Redesigning a nanobody against the toxin RelE

The starting design is a 122-residue nanobody, modelled against the addiction module toxin RelE from the Bacteroidota/Chlorobiota group.

Target: MAKRVIWSHQAHINRKEILQYWNERNKSNQYSRKLNELIKNAVIQISIFPKIGIPTDFEDVRCKTLKDYRIFYKEESDTISILSIWDCRKNPDEIKKIL

Starting nanobody: QVQLQESGGGLVQAGGSLRLSCAASGTTSSINLMGWYRQAPGKERELVAGIFRNGSILYADSVKGRFTISRDNAKNTVYLQMNSLKPEDTAVYYCAVIRVRFFGGSGDYYYWGQGTQVTVSS

Folding the sequences together gives this model.
Amino acid sequence: MAKRVIWSHQAHINRKEILQYWNERNKSNQYSRKLNELIKNAVIQISIFPKIGIPTDFEDVRCKTLKDYRIFYKEESDTISILSIWDCRKNPDEIKKIL
Amino acid sequence: QVQLQESGGGLVQAGGSLRLSCAASGTTSSINLMGWYRQAPGKERELVAGIFRNGSILYADSVKGRFTISRDNAKNTVYLQMNSLKPEDTAVYYCAVIRVRFFGGSGDYYYWGQGTQVTVSS
């Protein structure tokens, strides 16, 4: 059964910033609308298959790759928490600040 | 609001086939996944098959190669063709819709049909 999904404040900000970056870079929302749909689909997949992401160094935290991004999430008994969406090209040590 | 109407369940012998249909009505423009779950007595509800808005398809491993999900966008209807049915496929089959929302920190919204019984006899 798909678990209930909760978005953290940080993950919400990450999503908005990612979409805004592409809107500004492309001067169009065509790609960002497509990317937002892919993010929603990935989150649905996580909710149905919580073990789909690979484990991380943080307890109960897994990550699923989507294009140049990683979606970090935590599985709990009845819920999935979306913790952050991270640009894979950024310094990995900075991920610890938002997890 | 989304309303879901399932049909097509029934009793069939092992090796047989059934076709389920589910029509969605109401606010359907933001549906992210539409598909089928099933629940056998004493078991948890599990995904059977789903179609994302972009056309990507999911199947449970236990039904791959035997079940086929398809969609008629003009009718907002999904179909589940179930072939080579086994007794272990016996369950109530629920049409399901998932809509993702981001406002207020809300989680996903799940909409369920009433369910249709599928019984596969030996």

Residues are numbered sequentially along each chain, without an antibody numbering scheme. The nanobody sits across a RelE helix and a strand near the target's N-terminus. Its CDR1 and CDR2 loops meet the helix around target Ile44, CDR3 reaches over to target Val5 and Trp7, and the framework touches target Met1, Ile48 and Phe49.

All structures and outcomes here are computed predictions, not measurements. Each variant adds mutations to the working design, the best nanobody so far, and is ranked against it.

1. Asn32 to Phe, Arg53 to Phe, Val100 to Ala and Asp108 to Leu. This variant ranks far lower. The mutations remove Arg53's salt bridge to target Glu37 and shorten a side chain that lay against target Lys40 and Ile44. Either could be costly, but no reliable pose emerges to show which matters, and the starting design stays.

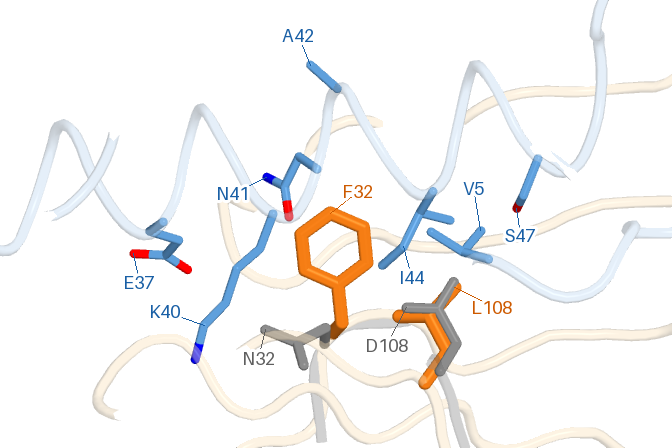
Asn32 to Phe and Asp108 to Leu overlaid on the starting pose near target Val5, Lys40 and Ile44, with old side chains gray, new ones orange and target residues blue. These views use one predicted model apiece and draw its polar contacts as dashes; the text counts only contacts that most of the models share.

2. Asn32 to Asp and Gly107 to Leu. The pair ranks higher and becomes the working design. In CDR1, Asn32 rested against target Ile44, whereas the negatively charged Asp forms a salt bridge with target Lys40. In CDR3, Leu107 loses glycine's backbone hydrogen bond to target Val5 and only grazes RelE. Binder Asn54 also gains a backbone hydrogen bond to target Glu37. The charge pairing is a plausible source of the gain, though it is not tested alone.

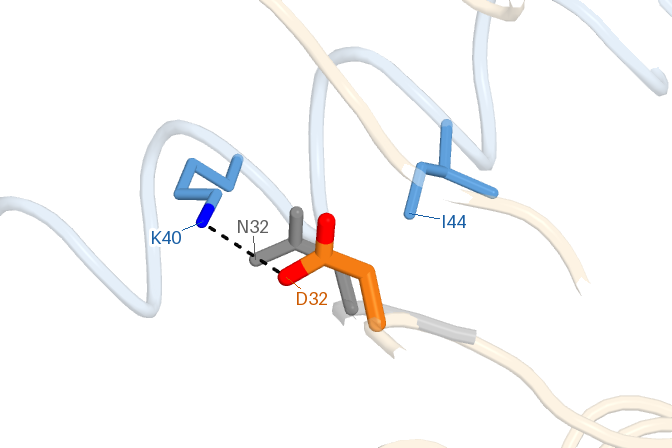
Asn32 to Asp, with target Lys40 and Ile44.

3. Asp32 to Glu, Arg53 to Asn, Tyr59 to Arg and Ser106 to Trp. The result ranks far lower, with no trustworthy pose. Glu keeps the charge that paired with target Lys40 but extends its reach. Trp brings a large ring system to where little Ser106 lay against target Val5, hydrogen bonded backbone to backbone. Crowding there is one possible explanation.

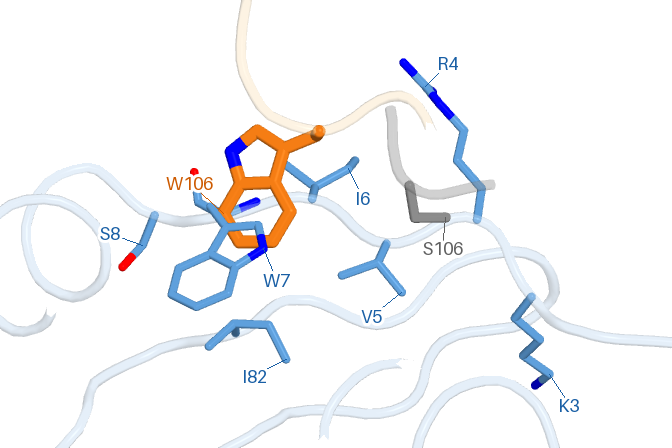
Ser106 to Trp overlaid on the working design's pose, beside target Arg4, Val5 and Ile6.

4. Asp32 to Lys, Phe52 to Ser, Asn54 to His and Phe102 to Asp. Together they rank far lower, and the complex cannot be modelled with confidence. Lys puts a positive charge where Asp paired with target Lys40. Two aromatic rings also go: Phe52 in CDR2 covered target Asn41, Ile44 and Gln45, and Phe102 in CDR3 lay among target Trp7, Arg15, Asn36 and Lys40. Small polar groups are unlikely to replace that packing.

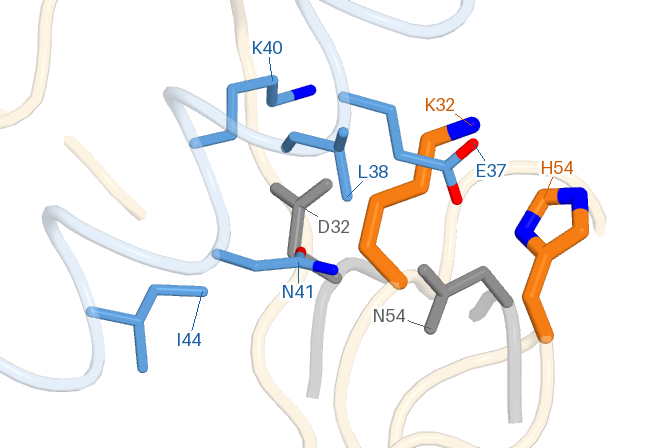
Asn54 to His and Asp32 to Lys overlaid on the working design's pose, near target Glu37, Lys40 and Asn41.

5. Phe52 to Ala and Ser106 to Arg. This variant also ranks far lower and finds no dependable pose. Ala leaves only a methyl group where the ring covered the RelE helix, while Arg adds a long, positive side chain near target Arg4. Lost packing and charge repulsion are both reasonable suspects.

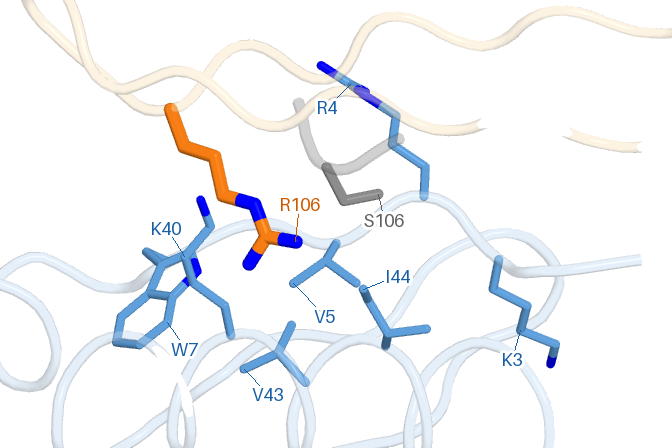
Ser106 to Arg overlaid on the working design's pose, near target Lys3, Arg4 and Val5.

6. Phe52 to Leu, Arg53 to Tyr, Asn54 to Thr and Gly105 to Thr. The combination ranks far lower. It rewrites a stretch of CDR2 facing the target helix from Glu37 to Gln45, and puts a branched side chain on a flexible CDR3 glycine that skimmed target Val5. The predicted pose is too uncertain to assign blame.

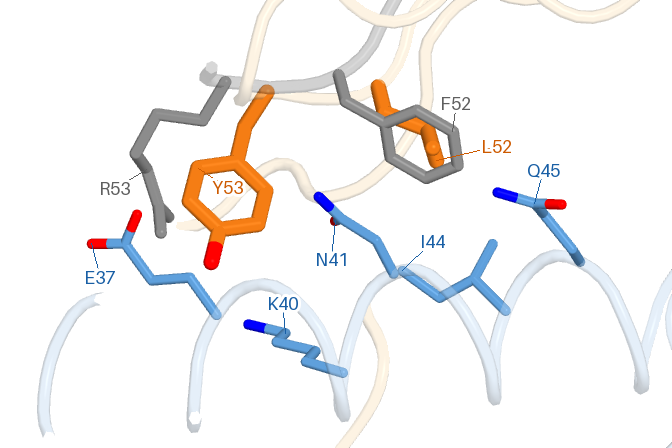
Phe52 to Leu and Arg53 to Tyr, with target Glu37, Lys40, Asn41, Ile44 and Gln45.

7. Asn54 to Thr and Asp108 to Leu. This variant ranks far higher, and both mutations are carried forward. Thr54 trades a backbone hydrogen bond to target Glu37 for packing against it and a hydrogen bond to target Asn41. Asp108 had no lasting contact, but Leu settles on target Val5 and Ile44, a nonpolar surface that should suit it better than a charge. Binder Leu107 now makes a backbone hydrogen bond to target Val5 and meets Trp7. Both mutations appeared in variants that ranked far lower, a reminder that a group's result says little about each member.

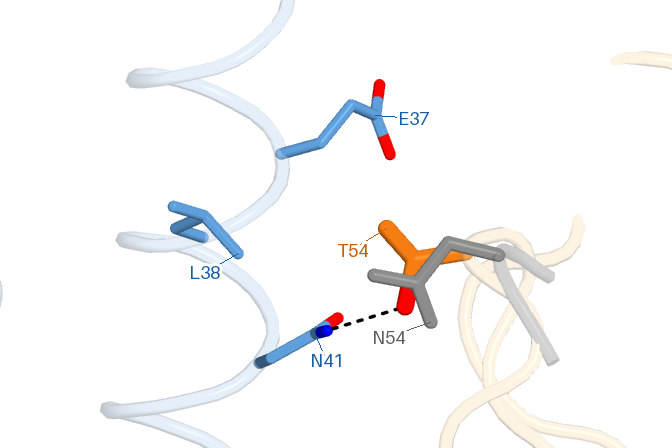
Asn54 to Thr, with target Glu37, Leu38 and Asn41.

8. Phe52 to Tyr, Phe102 to Ile, Leu107 to Phe and Leu108 to Ile. Although every change looks conservative, the variant ranks far lower. Tyr52 hydrogen bonds to the backbone of target Asn41 but leaves Gln45. Ile102 no longer reaches target Ile39, and Ile108 swaps target Ile44 for Val43. Phe107 gives up leucine's backbone bond and its packing on target Val5, Trp7 and Val43. Side-chain shape seems to matter here as well as hydrophobicity.

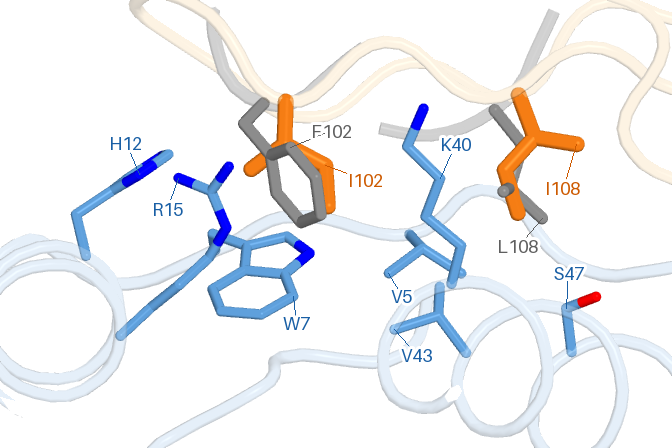
Phe102 to Ile and Leu108 to Ile, with target Val5, Trp7, Arg15, Lys40 and Val43.

9. Leu33 to Phe, Phe103 to Glu, Ser106 to Glu and Tyr109 to Thr. The variant ranks higher and takes over as the working design. In CDR1, the larger Phe33 keeps leucine's contact with target Ile44 and extends to Ile48. Glu106 turns serine's hydrogen bond with target Arg4 into a salt bridge with packing. Binder positions 103 and 109 hold no steady contact before or after. Wider nonpolar cover and the charge pair probably help, but their shares cannot be separated.

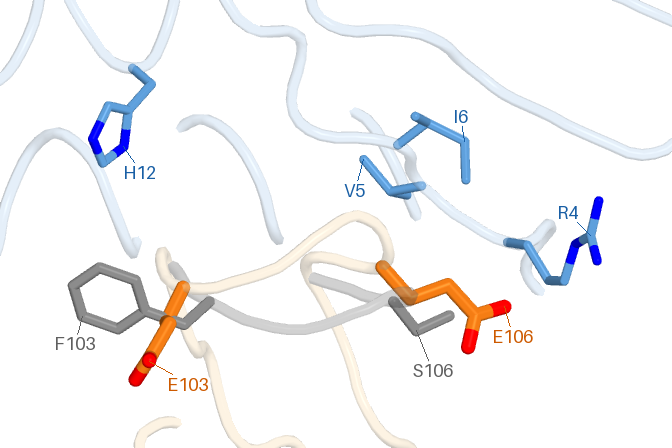
Ser106 to Glu and Phe103 to Glu, with target Arg4, Val5, Ile6 and His12.

10. Phe52 to Leu, Arg53 to Asn, Gly104 to Arg and Gly105 to Ala. This one ranks about level, so the working design stays. Leu52 still covers target Ile44 and Gln45, though not Asn41. Asn53 replaces the salt bridge to target Glu37 with a hydrogen bond and removes a positive charge near target Lys40, perhaps an even trade. Arg104 only brushes target Trp7, as glycine did, and Ala105 preserves the backbone bond to it.

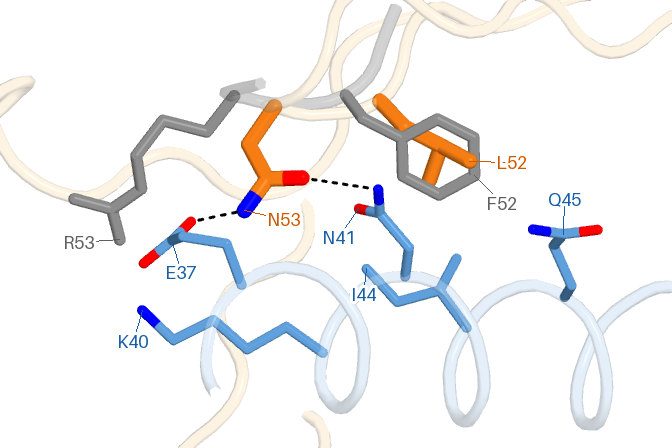
Phe52 to Leu and Arg53 to Asn, with target Glu37, Lys40, Asn41, Ile44 and Gln45.

11. Leu58 to Ile and Val100 to Glu. These rank far lower. Binder position 58 stays at the fringe of target Ile48 and Phe49. Glu100 gains a salt bridge with target Arg15 but abandons valine's packing on target Val43 and Ile44, and binder Phe102 loses target Trp7, Arg15 and Ile39. The new charge pair apparently cannot pay for the packing it disturbs.

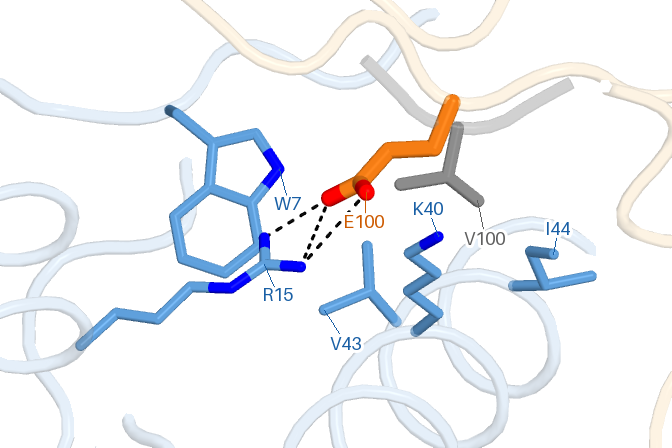
Val100 to Glu, with target Trp7, Arg15, Lys40, Val43 and Ile44.

12. Phe52 to Leu, Gly104 to Val, Leu107 to Tyr and Tyr110 to Arg. The variant ranks lower. Tyr107 retains target Trp7 but loses Val43 and Val5, backbone bond included, suggesting that a ring fits poorly here. Leu52 slips off target Gln45, and Val104 makes no stable contact. Arg110 hydrogen bonds to the backbone of target Lys3, where tyrosine bonded to target Ser47.

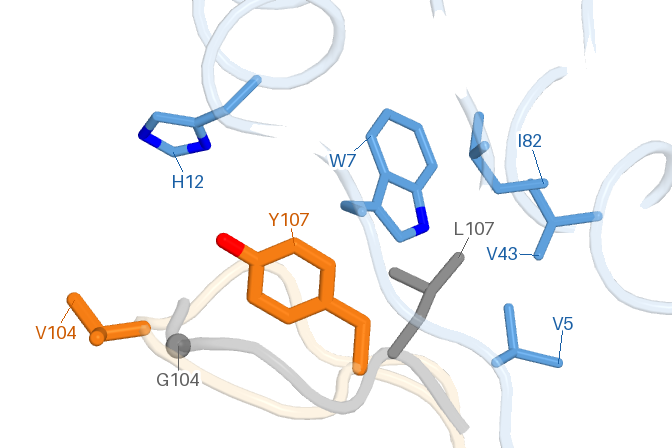
Leu107 to Tyr and Gly104 to Val, with target Val5, Trp7, His12 and Val43.

13. Arg53 to Tyr, Phe102 to Asn, Gly104 to Leu and Gly105 to Met. This set ranks far lower. Tyr53 and Asn102 both lose touch with RelE. Met105 takes over much of the site Phe102 occupied, meeting target Trp7, Ile39 and Lys40, and Leu104 makes backbone hydrogen bonds to target Trp7 and Arg15. The rearrangement may cost more than it returns, since the salt bridges to target Glu37 and Arg4 both disappear.

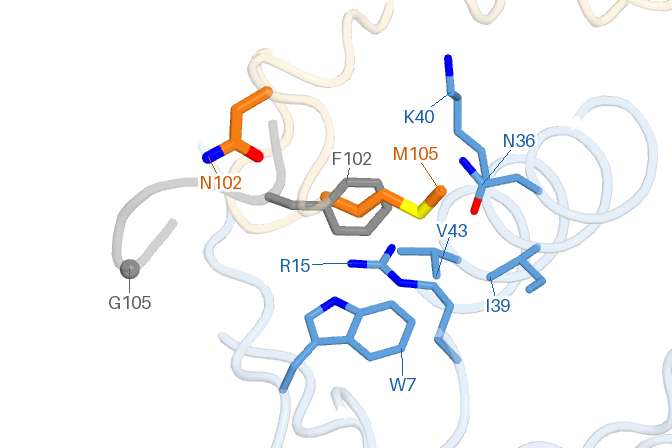
Gly105 to Met and Phe102 to Asn, with the earlier binder overlaid on the new pose, near target Trp7, Arg15, Ile39 and Lys40.

14. Phe52 to Tyr and Phe102 to Met. The pair ranks lower. Met102 keeps phenylalanine's partners and adds a backbone hydrogen bond to target Trp7, so its contacts do not explain the drop. Tyr52 again loses target Gln45, while binder Asp32, Thr54 and Leu108 each shed some packing against the helix. A slightly looser fit there may be responsible.

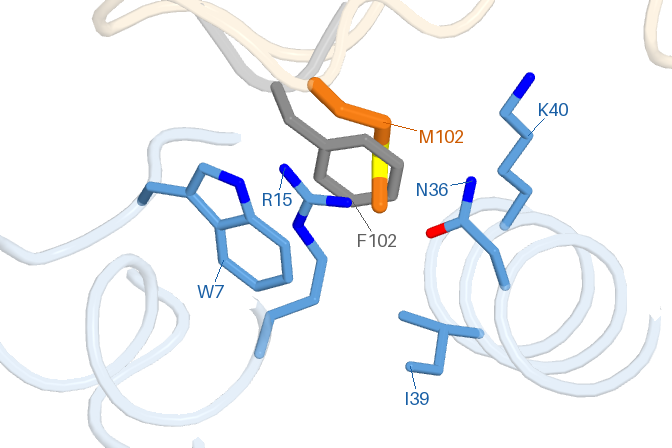
Phe102 to Met, with target Trp7, Arg15, Asn36, Ile39 and Lys40.

15. Phe33 to Tyr, Phe52 to Leu, Ile98 to Glu and Tyr110 to Gln. The variant ranks far lower and yields no credible pose. Binder Phe33, Phe52 and Ile98 all pressed on target Ile44, and Tyr110 lay on target Ala2. Bringing a hydroxyl and a negative charge onto the nonpolar Ile44 patch is likely to be expensive, because polar groups give up water when buried.

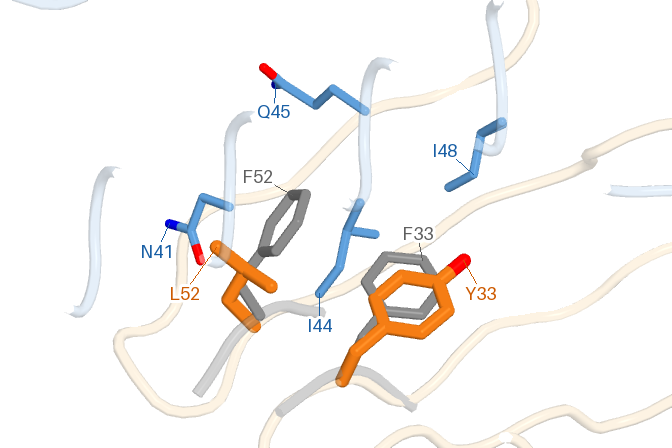
Phe52 to Leu and Phe33 to Tyr overlaid on the working design's pose, near target Asn41, Ile44, Gln45 and Ile48.

16. Phe52 to Gln, Thr54 to His, Val100 to Gly and Gly105 to Tyr. Together these rank far lower. Gln52 hydrogen bonds to target Gln45 and the Asn41 backbone but uncovers Ile44. His54 loses threonine's bond to target Asn41, and Gly100 has no side chain to meet target Val43 and Ile44. Tyr105 adds packing on target Trp7 and His12, evidently too little to offset the losses along the helix.

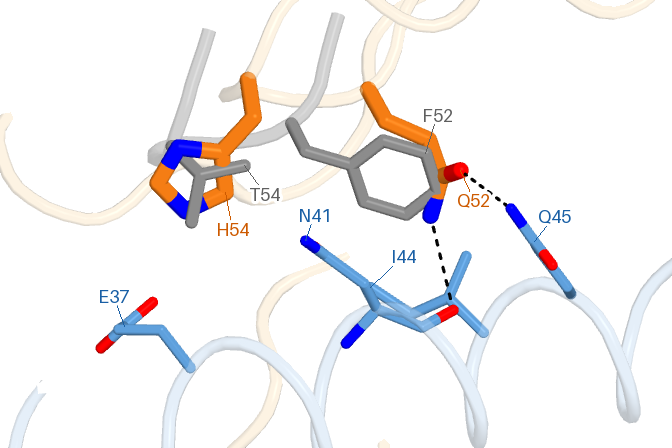
Phe52 to Gln and Thr54 to His, with target Glu37, Asn41, Ile44 and Gln45.

17. Phe102 to Ile and Gly105 to Ser. This variant ranks lower. The shorter Ile still meets target Trp7 and Arg15 but falls short of Ile39 and Lys40, and Ser105 loses the backbone bond to target Trp7. Binder Glu103 picks up a salt bridge with target Arg15, which does not seem to compensate.

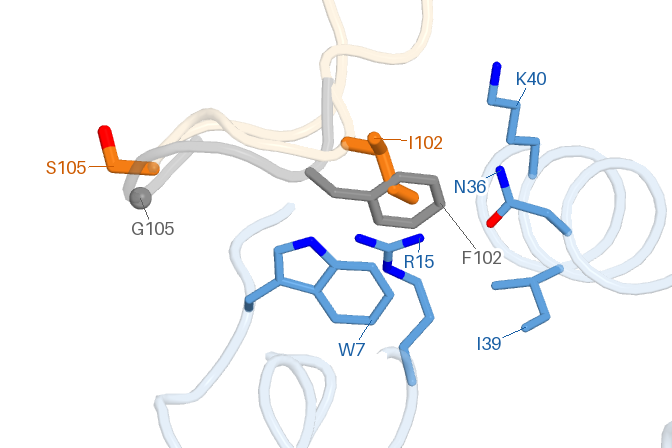
Phe102 to Ile and Gly105 to Ser, with target Trp7, Arg15, Ile39 and Lys40.

18. Leu58 to Ile and Leu107 to Phe. The result ranks lower. Ile58 remains marginal, near target Ile48 and Phe49. Phe107 keeps the backbone bond to target Val5 this time, but packs against target Ile6 and Trp7 and leaves Val5 and Val43. Leucine appears better shaped to span strand and helix.

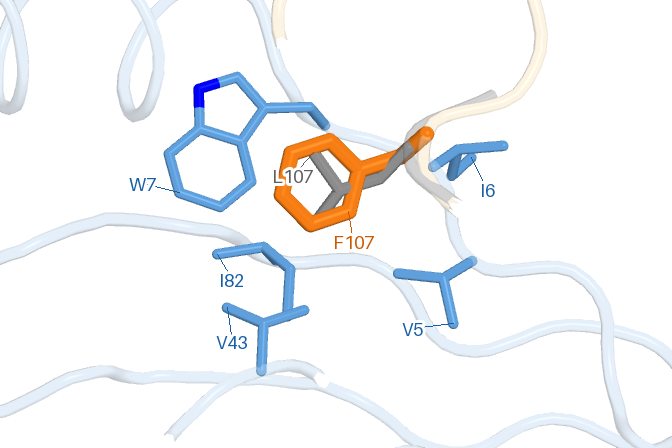
Leu107 to Phe, with target Val5, Ile6, Trp7 and Val43.

19. Asp32 to Lys, Arg53 to Pro, Ile98 to Leu and Phe102 to Leu. The variant ranks far lower, and the nanobody shifts on its target. Lys32 gives up the salt bridge with target Lys40, turning to Asn41 and Ile44. Pro53 and Leu102 make no lasting contact, and Leu98 moves from target Ile44 to Ile48. Losing both salt bridges to the helix along with the Phe102 packing may be what lets the pose slide.

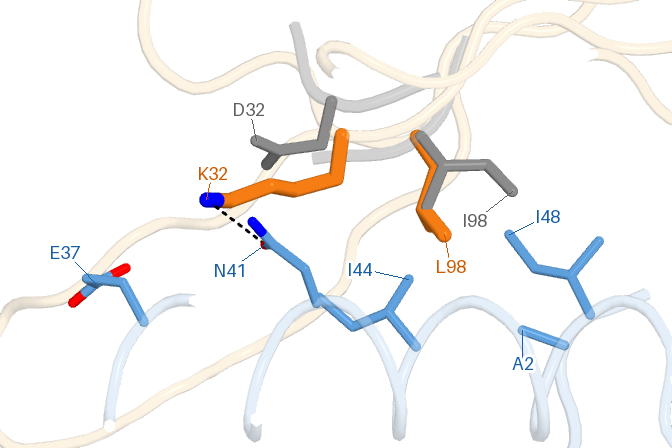
Asp32 to Lys and Ile98 to Leu, with the earlier binder overlaid on the new pose, near target Glu37, Asn41, Ile44 and Ile48.

The best design overall is variant 9, which includes the mutations of variants 2 and 7. It ranks far higher than the start, and its interface is predicted with confidence.

Final nanobody: QVQLQESGGGLVQAGGSLRLSCAASGTTSSIDFMGWYRQAPGKERELVAGIFRTGSILYADSVKGRFTISRDNAKNTVYLQMNSLKPEDTAVYYCAVIRVRFEGGELLTYYWGQGTQVTVSS

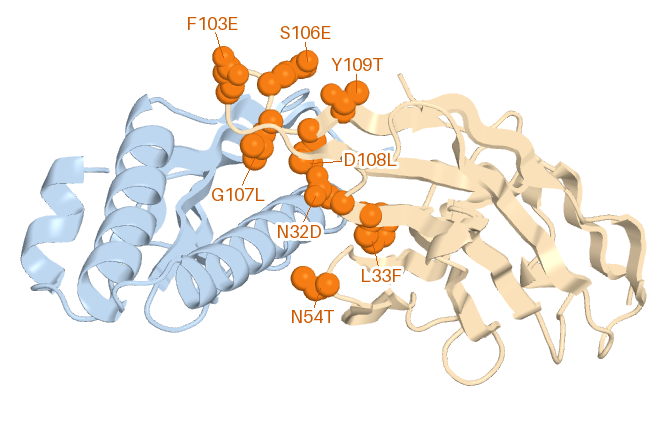
The final complex, with RelE pale blue, the nanobody pale orange and side chains that differ from the start as orange spheres.

What does RelE want from a binder? The predictions favor nonpolar cover around target Ile44, supplied by binder Phe33, Phe52, Ile98, Val100 and Leu108. Position 52 seems to need a sizeable hydrophobic side chain, with Leu tolerated in one combination. In CDR3, they favor Phe102 among target Trp7, Arg15, Ile39 and Lys40, Leu107 between target Val5 and Val43, and backbone hydrogen bonds from positions 105 and 107 to the target strand.

Around that core, the models favor matched polar partners: binder Asp32 for target Lys40, Glu106 for target Arg4, Thr54 for target Asn41, and Arg53, or possibly Asn, for target Glu37. They disfavor charges at binder positions 98 and 100, Lys at 32, rings at 107, small or polar residues at 52, and replacing Phe102. Since every mutation came with others, these preferences are inferred from combinations, but they suggest preserving the packing before adding salt bridges or hydrogen bonds.